# Mutating an antibody Fv against the SH2 domain of SH3 domain-binding protein 2

The target was the SH2 domain of mouse SH3 domain-binding protein 2.

Target sequence: VFVNTTESCEVERLFKATDPRGEPQDGLYCIRNSSTKSGKVLVVWDESSNKVRNYRIFEKDSKFYLEGEVLFASVGSMVEHYHTHVLPSHQSLLLRHPY

Starting Fv, numbered sequentially along each chain: VH: QITLKESGPTLVKPTQTLTLTCTFSGFSLSDSYVDVSWIRQPPGKALEWLASIYNHASNYNNPSLKSRLTVTKDTSKNQVVLTMTNMDPVDTATYYCARNLGLLDDEKAFDVWGQGTLVTVSS VL: DIQMTQSPSSLSTSVGDRVTITCRASQGIGNDLAWYQQKPGKAPKLLIYAAAMHISGVASRFSGSGSGTDFTFTISSLQPEDVATYFCQQSYSSDATFGQGTKLEIK

Folding the sequences together gives this model.
Amino acid sequence: VFVNTTESCEVERLFKATDPRGEPQDGLYCIRNSSTKSGKVLVVWDESSNKVRNYRIFEKDSKFYLEGEVLFASVGSMVEHYHTHVLPSHQSLLLRHPY
Amino acid sequence: QITLKESGPTLVKPTQTLTLTCTFSGFSLSDSYVDVSWIRQPPGKALEWLASIYNHASNYNNPSLKSRLTVTKDTSKNQVVLTMTNMDPVDTATYYCARNLGLLDDEKAFDVWGQGTLVTVSS
Amino acid sequence: DIQMTQSPSSLSTSVGDRVTITCRASQGIGNDLAWYQQKPGKAPKLLIYAAAMHISGVASRFSGSGSGTDFTFTISSLQPEDVATYFCQQSYSSDATFGQGTKLEIK
Repeated sequence: VFVNTTESCEVERLFKATDPRGEPQDGLYCIRNSSTKSGKVLVVWDESSNKVRNYRIFEKDSKFYLEGEVLFASVGSMVEHYHTHVLPSHQSLLLRHPY
Repeated sequence: QITLKESGPTLVKPTQTLTLTCTFSGFSLSDSYVDVSWIRQPPGKALEWLASIYNHASNYNNPSLKSRLTVTKDTSKNQVVLTMTNMDPVDTATYYCARNLGLLDDEKAFDVWGQGTLVTVSS
Repeated sequence: DIQMTQSPSSLSTSVGDRVTITCRASQGIGNDLAWYQQKPGKAPKLLIYAAAMHISGVASRFSGSGSGTDFTFTISSLQPEDVATYFCQQSYSSDATFGQGTKLEIK
């Protein structure tokens, strides 16, 4: 699921290439390195907005999170959680399909 | 409690360069998760986003003003600095610094604002 | 760039009334819309993000709805302290743009 690029536009291109019409499946996701930080970014295709969403993966005190109320011991457990729970700041977006 | 405060001149002459400083209290700019933006509001008009600076000093400027704007971060002073060249009377506005809402890598909603500083450009 | 058009430009109503302000985007923006309150001489205050999500501490009488191009901000029962100008803002593109504002007054 990790994509070796720091560029949001490159991931968007890769996601669009998964479909002949350039319409990736909702919830297609990957993890990339941040272009501006030492951390990771969770990238998710948001079909309703026809664009990628770039969630920062925060790390503090050996915990990982997208929002400070829900903490995880690992990025893996965070990803597992958001397969069944709506991502922050969204009404219906889930992690559905690893790239 | 996080607060932001703008400082700098309140009166500049046409063609001069404006330098404004945003000073943070209640957290450190060396934190890799803080992004800051500059927004202005001409009297009686809509807000206009000017520029954002991300935590590694990468920035993105409003394309209509791109060549006039420079934003830098000084983590040792806990400050972000806006420089805007070739000021004109149409640039008269209240200038705000604001913290970007921090959930998304490129989020453009602004959850903490400074009080603003009115900059008047006149001869 | 994405243009944001608010309606109405001004509104005068009574304490206790329901207030509705609309915002239209020039293209689809999903739910990437924020609402701000600005009182005279003060900085804007973010109330709602992602079309409908409250910022912590924002009163429950404020709400937002909509997606795509058409968005609505509602005050369920107007209070005297709600006199302000309200702005929408799209957060969809890198070039954040704001609506022109709706000035809300009490009769």

All structures and binding effects described here were computed by a prediction model, not measured at the bench.

## 1. Light-chain Gly30Leu

Light-chain Gly30, in CDR-L1, only grazed target Ser48 and Ser49. With leucine there, predicted affinity fell, and the starting design remained the baseline. The variant could not be placed confidently on the target; perhaps this loop needed glycine's small size or flexibility.

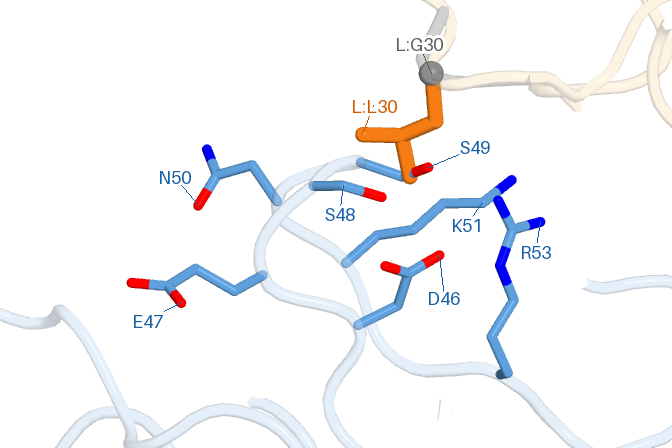
Light-chain Gly30Leu overlaid on the earlier pose, with the old residue gray, the new one orange, and target residues including Ser48 and Ser49 blue. These views use one predicted model apiece and draw its polar contacts as dashes; the text goes by what most predictions agree on, which may be fewer bonds.

## 2. Heavy-chain Asn55Glu and Leu104Phe, light-chain Asn31Asp

Heavy-chain Asn55 (CDR-H2) rested against target Lys37, and heavy-chain Leu104 (CDR-H3) against target Tyr55. Light-chain Asn31 (CDR-L1) skimmed target Ser49, Arg53, His90 and Gln91. The variant was superior by the score, and all three mutations entered the baseline.

The phenylalanine spread across target Arg53, Asn54 and Tyr55, the aspartate formed a salt bridge with target Lys51, and the glutamate had no steady partner in this model. Broader packing and charge pairing may both have helped, but their effects could not be separated.

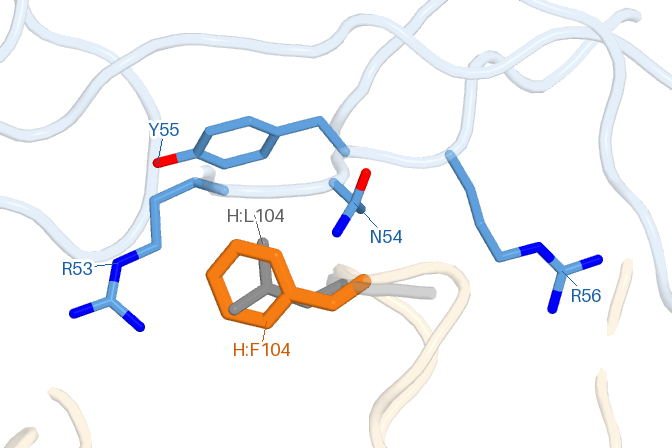
Heavy-chain Leu104Phe beside target Arg53, Asn54 and Tyr55.

## 3. Heavy-chain Asp35Ser, Asp105Ile and Asp106Glu

Heavy-chain Asp35 (CDR-H1) formed a salt bridge with target Arg56. In CDR-H3, Asp105 formed another with target Arg32, hydrogen-bonded to target Ser34 and lay against target Val41, while its neighbor Asp106 hydrogen-bonded to target Asn54.

Predicted affinity fell sharply, and no reliable complex emerged. Removing two acids that faced arginines was a plausible cause.

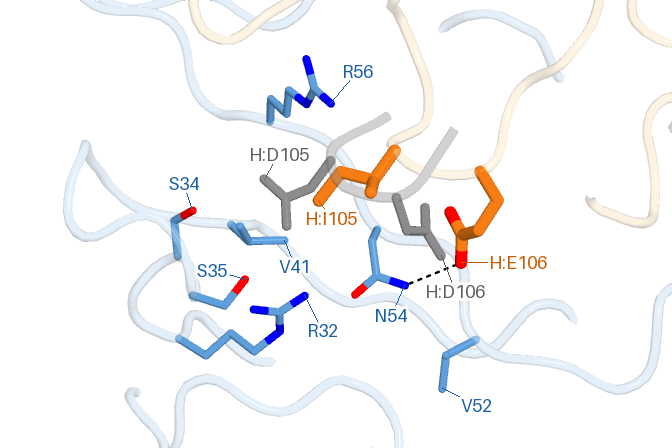
Heavy-chain Asp105Ile and Asp106Glu near target Arg32, Ser34 and Asn54.

## 4. Heavy-chain Asp35Pro and Gly102Tyr, light-chain Tyr49His

Heavy-chain Asp35 paired with target Arg56, while Gly102 in CDR-H3 brushed target Arg56 and Phe58. Light-chain Tyr49, a framework residue, just reached target Ser89.

By the score, this variant was far inferior, and its placement was uncertain. Proline may have distorted the backbone, or the new tyrosine crowded the interface.

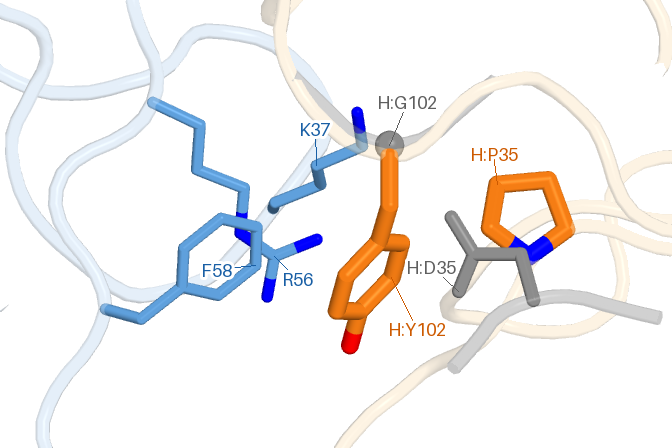
Heavy-chain Gly102Tyr and Asp35Pro with target Lys37, Arg56 and Phe58.

## 5. Heavy-chain Asp105Leu

Leucine, similar in shape but nonpolar, replaced the aspartate that engaged target Arg32 and Ser34. Predicted affinity fell.

The leucine kept a backbone hydrogen bond with target Asn54 and leaned on target Arg56, but the salt bridge and the bond to serine disappeared. Hydrophobic contact apparently could not make up for them.

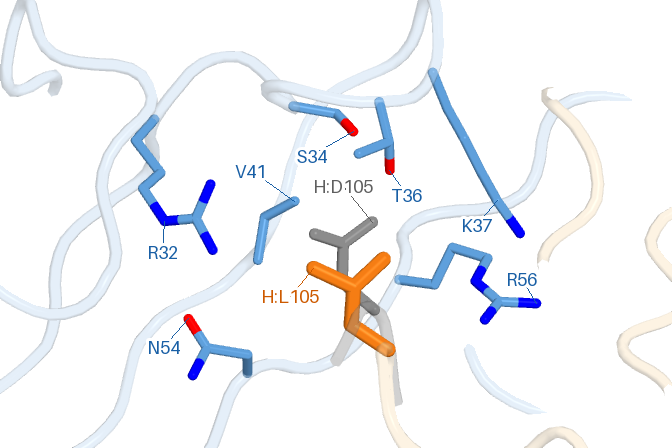
Heavy-chain Asp105Leu among target Arg32, Ser34, Asn54 and Arg56.

## 6. Heavy-chain Gly102Met

Lacking a side chain, heavy-chain Gly102 made only glancing contact with target Arg56 and Phe58. Predicted affinity rose with methionine, which joined the baseline.

The new side chain settled against target Phe58. Flexible and nonpolar, methionine suits an aromatic surface, and this gain probably outweighed the contacts lost elsewhere.

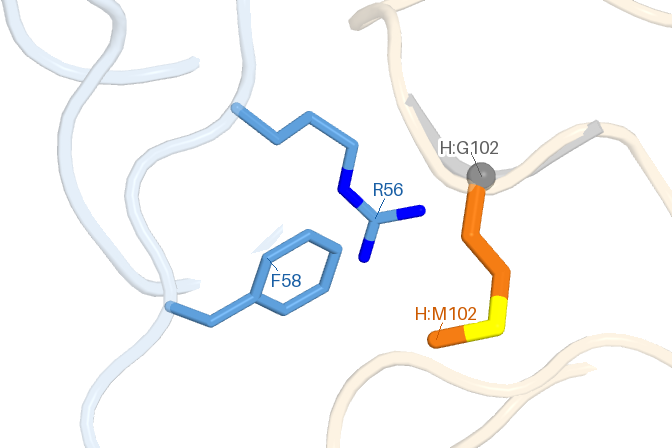
Heavy-chain Gly102Met beside target Arg56 and Phe58.

## 7. Light-chain Met53Phe

Light-chain Met53, in CDR-L2, lay against target Arg53 and His90. Phenylalanine left predicted affinity essentially unchanged, so the baseline kept methionine.

The ring touched the same two residues, suggesting that either side chain could cover this patch. Polar contacts gained elsewhere brought no clear advantage.

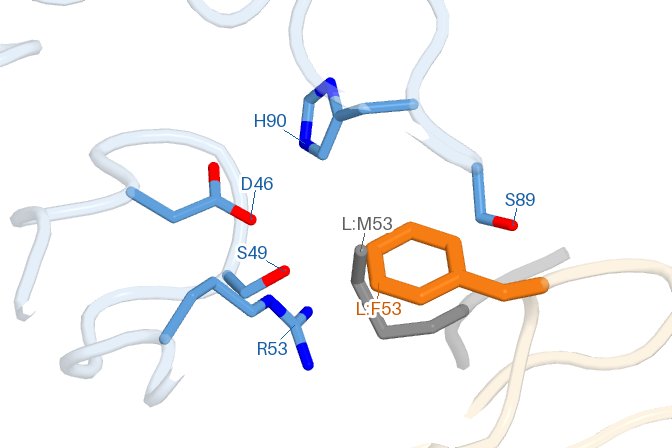
Light-chain Met53Phe near target Arg53 and His90.

## 8. Heavy-chain Met102Trp

Tryptophan replaced the methionine resting on target Phe58. The variant was far inferior by the score and had no dependable binding geometry. The large, rigid ring system probably could not fit where methionine could bend.

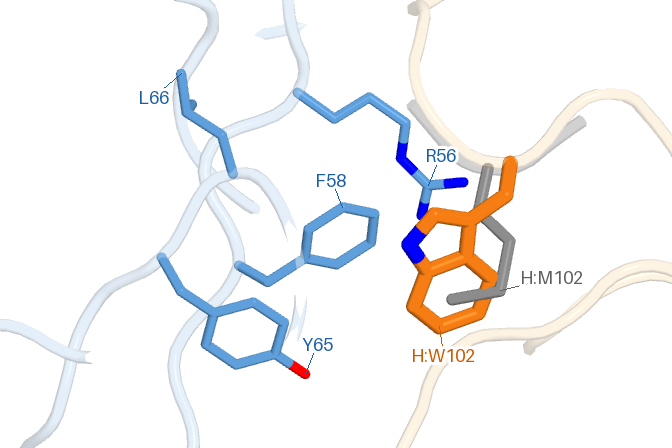
Heavy-chain Met102Trp with target Arg56, Phe58, Tyr65 and Leu66.

## 9. Heavy-chain Asp35Trp, light-chain Ile55Gln and Ser56Asn

In this baseline, heavy-chain Asp35 formed its salt bridge with target Lys37. In CDR-L2, Ile55 had no consistent contact and Ser56 grazed target Ser89. Together, the mutations made predicted affinity fall.

The asparagine hydrogen-bonded to target Ser89, but neither tryptophan nor glutamine found a steady partner. The lost salt bridge may have cost more than the new bond returned.

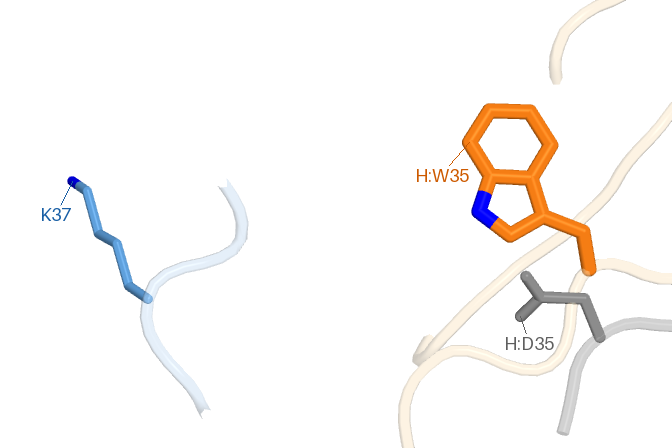
Heavy-chain Asp35Trp beside target Lys37.

## 10. Heavy-chain Met102Asp and Asp106Thr, light-chain Tyr49Thr

Heavy-chain Met102 covered target Phe58, heavy-chain Asp106 now hydrogen-bonded to target Thr36, and light-chain Tyr49 skimmed target Ser89.

A steep fall in predicted affinity followed, with no convincing complex. A charge beside the target's phenyl ring was one possible cause among the three changes.

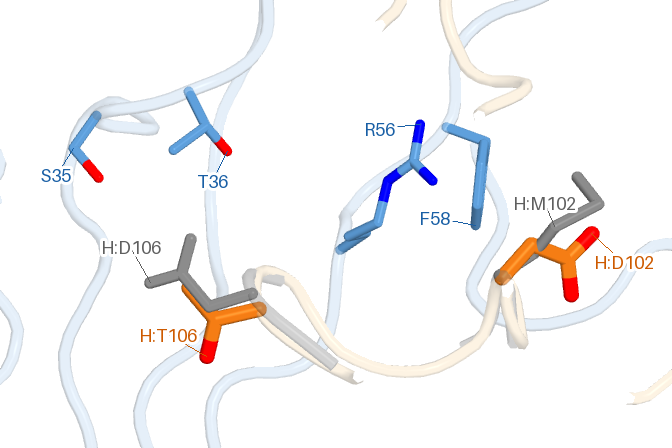
Heavy-chain Asp106Thr and Met102Asp near target Thr36 and Phe58.

## 11. Heavy-chain Glu55Asp and Asp105Phe, light-chain Met53His

Heavy-chain Glu55 by now touched target Lys37 and formed a salt bridge with target Arg56. Heavy-chain Asp105 held target Arg32 and Ser34, and light-chain Met53 met target Arg53 and His90.

The combination proved far inferior by the score and could not be positioned reliably. Trading an acid for a bulky ring seemed the likeliest problem, though shortening the glutamate may also have mattered.

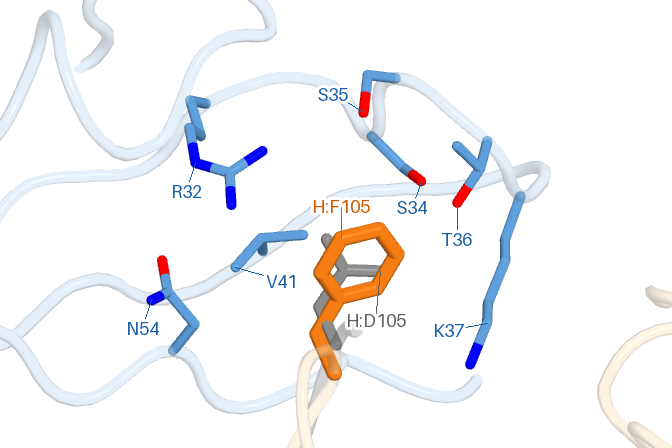
Heavy-chain Asp105Phe among target Arg32, Ser34 and Val41.

## 12. Heavy-chain Asp105Tyr

Here only the aspartate facing target Arg32, Ser34 and Val41 changed. Predicted affinity fell a long way, leaving the binding mode unresolved. Tyrosine can hydrogen-bond, but it is bulky and uncharged, which probably made it a poor partner for the arginine.

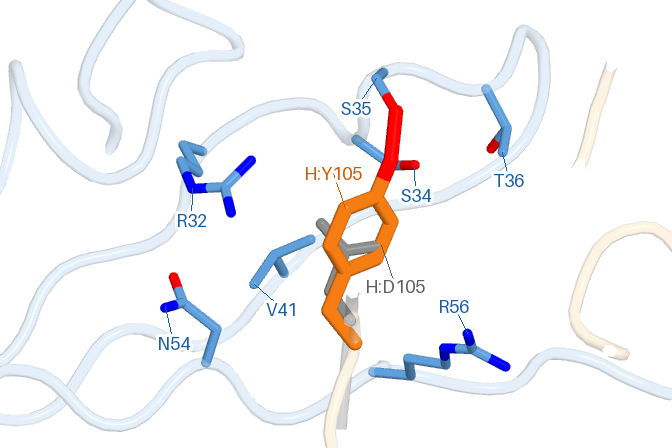
Heavy-chain Asp105Tyr with target Arg32, Ser34 and Val41.

## 13. Heavy-chain Leu103Lys

Leu103 in CDR-H3 nestled against target Tyr55, Leu66 and Pro88, and its backbone hydrogen-bonded to that of target Arg56. Lysine was far inferior by the score.

It retained the backbone bond and the proline contact and added a hydrogen bond to target Ser89, but no longer packed against the tyrosine or leucine. This nonpolar patch likely disfavored a charge.

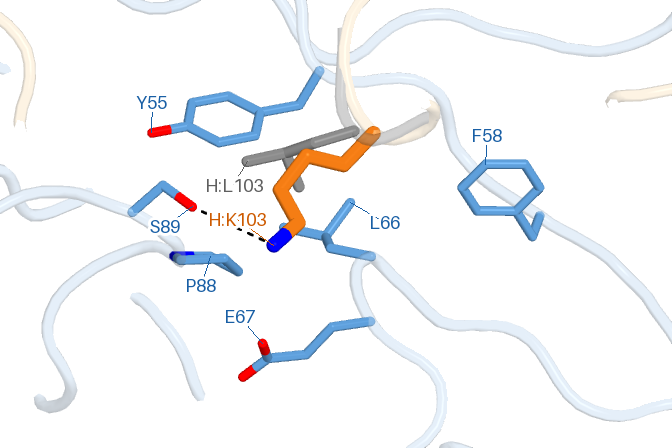
Heavy-chain Leu103Lys near target Tyr55, Leu66, Pro88 and Ser89.

## 14. Heavy-chain Asp31Thr

Heavy-chain Asp31, in CDR-H1, formed a salt bridge with target Lys60. When it became threonine, predicted affinity fell. The neutral side chain made no lasting contact, suggesting that the charge pair had been useful.

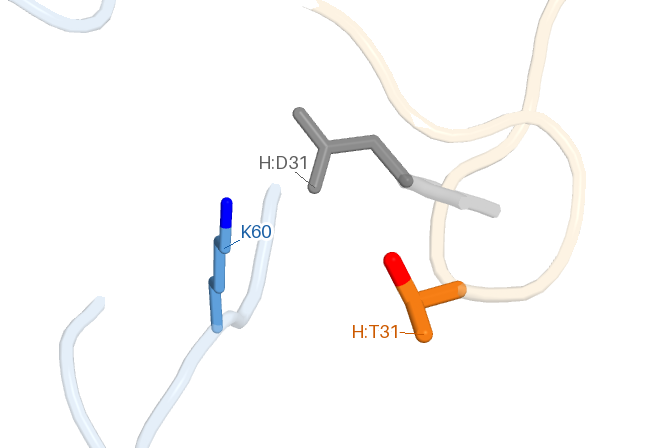
Heavy-chain Asp31Thr beside target Lys60.

## 15. Heavy-chain Tyr33Glu and Asp105Met, light-chain Ala50Tyr

Heavy-chain Tyr33 (CDR-H1) lay against target Arg56 and Phe58, its backbone hydrogen-bonding to the arginine. Heavy-chain Asp105 paired with target Arg32, and light-chain Ala50 (CDR-L2) brushed target Lys51 and Arg53.

Predicted affinity fell heavily, with no trustworthy structure to inspect. Lost aromatic packing, the missing salt bridge or crowding by the new tyrosine could each have contributed.

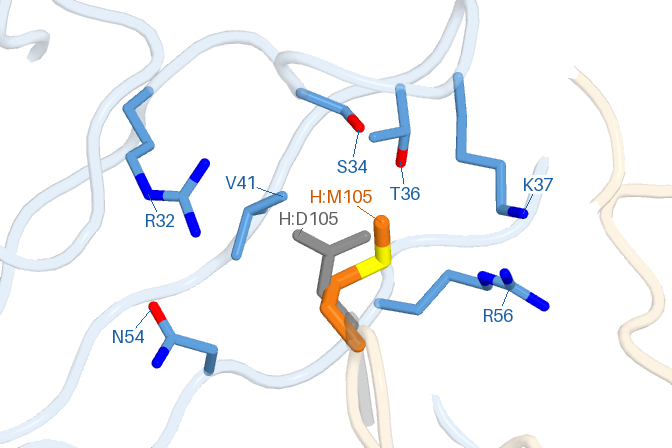
Heavy-chain Asp105Met among target Arg32, Ser34 and Val41.

## 16. Heavy-chain Tyr33Phe, Met102Pro and Phe104Leu

Heavy-chain Tyr33 and Met102 both touched target Phe58, while heavy-chain Phe104 sat against target Tyr55. By the score, the variant was far inferior.

The new phenylalanine and leucine kept those aromatic partners, but proline scarcely reached the target. Reduced packing and a constrained CDR-H3 backbone offered a possible explanation, although proline was not tested alone.

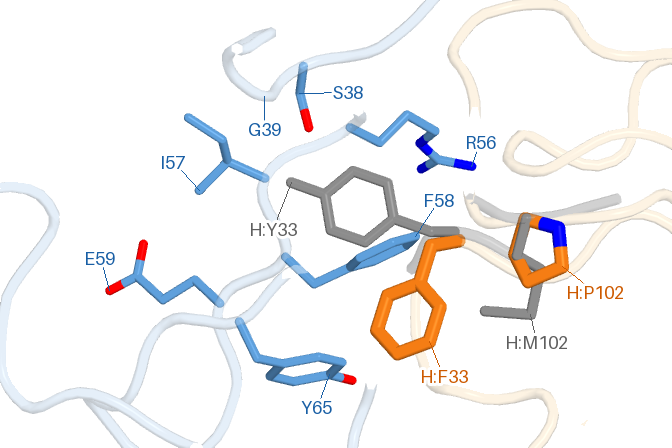
Heavy-chain Tyr33Phe and Met102Pro near target Arg56 and Phe58.

## 17. Heavy-chain Phe104Ser

Serine replaced the ring lying against target Tyr55. Predicted affinity fell sharply, and the model found no confident arrangement. A small polar side chain presumably left that aromatic surface uncovered.

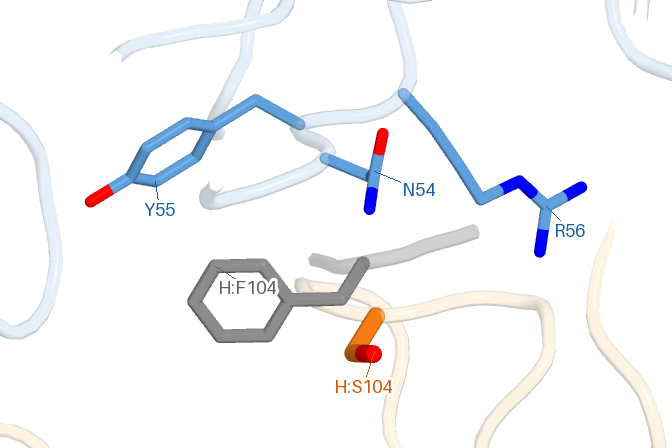
Heavy-chain Phe104Ser overlaid on the earlier pose, with target Asn54, Tyr55 and Arg56.

## 18. Heavy-chain Asp105Glu

Heavy-chain Asp105 had a salt bridge to target Arg32, a hydrogen bond to target Ser34, packing with target Val41 and a backbone bond to target Asn54. With glutamate, one carbon longer, predicted affinity rose greatly, and the variant became the baseline.

All those contacts persisted. Elsewhere, heavy-chain Glu55 gained a hydrogen bond to target Ser38, light-chain Tyr49 gained one to target Ser89, and heavy-chain Phe104 again reached target Arg53. The glutamate's own contacts did not explain the gain; its extra reach may have let the surrounding loops sit better.

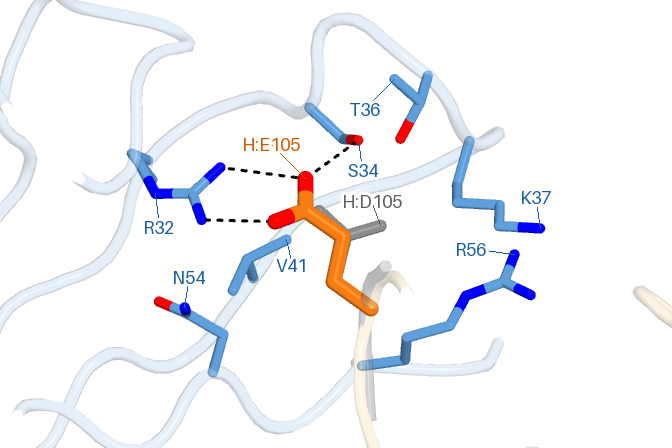
Heavy-chain Asp105Glu among target Arg32, Ser34, Val41 and Asn54.

## The final design and what the target favored

Variant 18 was the best overall, far superior to the start by the score and with a confidently predicted interface. It carried heavy-chain Asn55Glu, Gly102Met, Leu104Phe and Asp105Glu, plus light-chain Asn31Asp.

Final sequence: VH: QITLKESGPTLVKPTQTLTLTCTFSGFSLSDSYVDVSWIRQPPGKALEWLASIYEHASNYNNPSLKSRLTVTKDTSKNQVVLTMTNMDPVDTATYYCARNLMLFEDEKAFDVWGQGTLVTVSS VL: DIQMTQSPSSLSTSVGDRVTITCRASQGIGDDLAWYQQKPGKAPKLLIYAAAMHISGVASRFSGSGSGTDFTFTISSLQPEDVATYFCQQSYSSDATFGQGTKLEIK

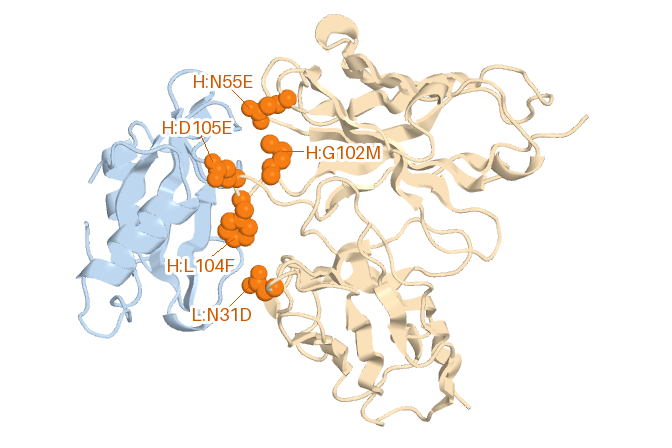
The final complex, with the target pale blue, the binder pale orange and side chains that differ from the start as orange spheres.

The predictions favored a CDR-H3 with a hydrophobic stretch followed by an acid. That meant flexible heavy-chain Met102 against target Phe58, nonpolar heavy-chain Leu103 against target Tyr55 and Pro88, and aromatic heavy-chain Phe104 against target Arg53 and Tyr55. Heavy-chain position 105 did best with a carboxylate, preferably glutamate, facing target Arg32 and Ser34.

Around this core, the favored designs kept heavy-chain Tyr33 on target Phe58 and matched basic residues with acids. Heavy-chain Asp35 and Glu55 met target Lys37 and Arg56, and light-chain Asp31 met target Lys51, though none of these was tested alone. Heavy-chain Asp31 was also worth keeping.

The predictions argued against leucine at light-chain position 30 and, in the heavy chain, against tryptophan at 102, a positive charge at 103, a small polar residue at 104 and an uncharged one at 105.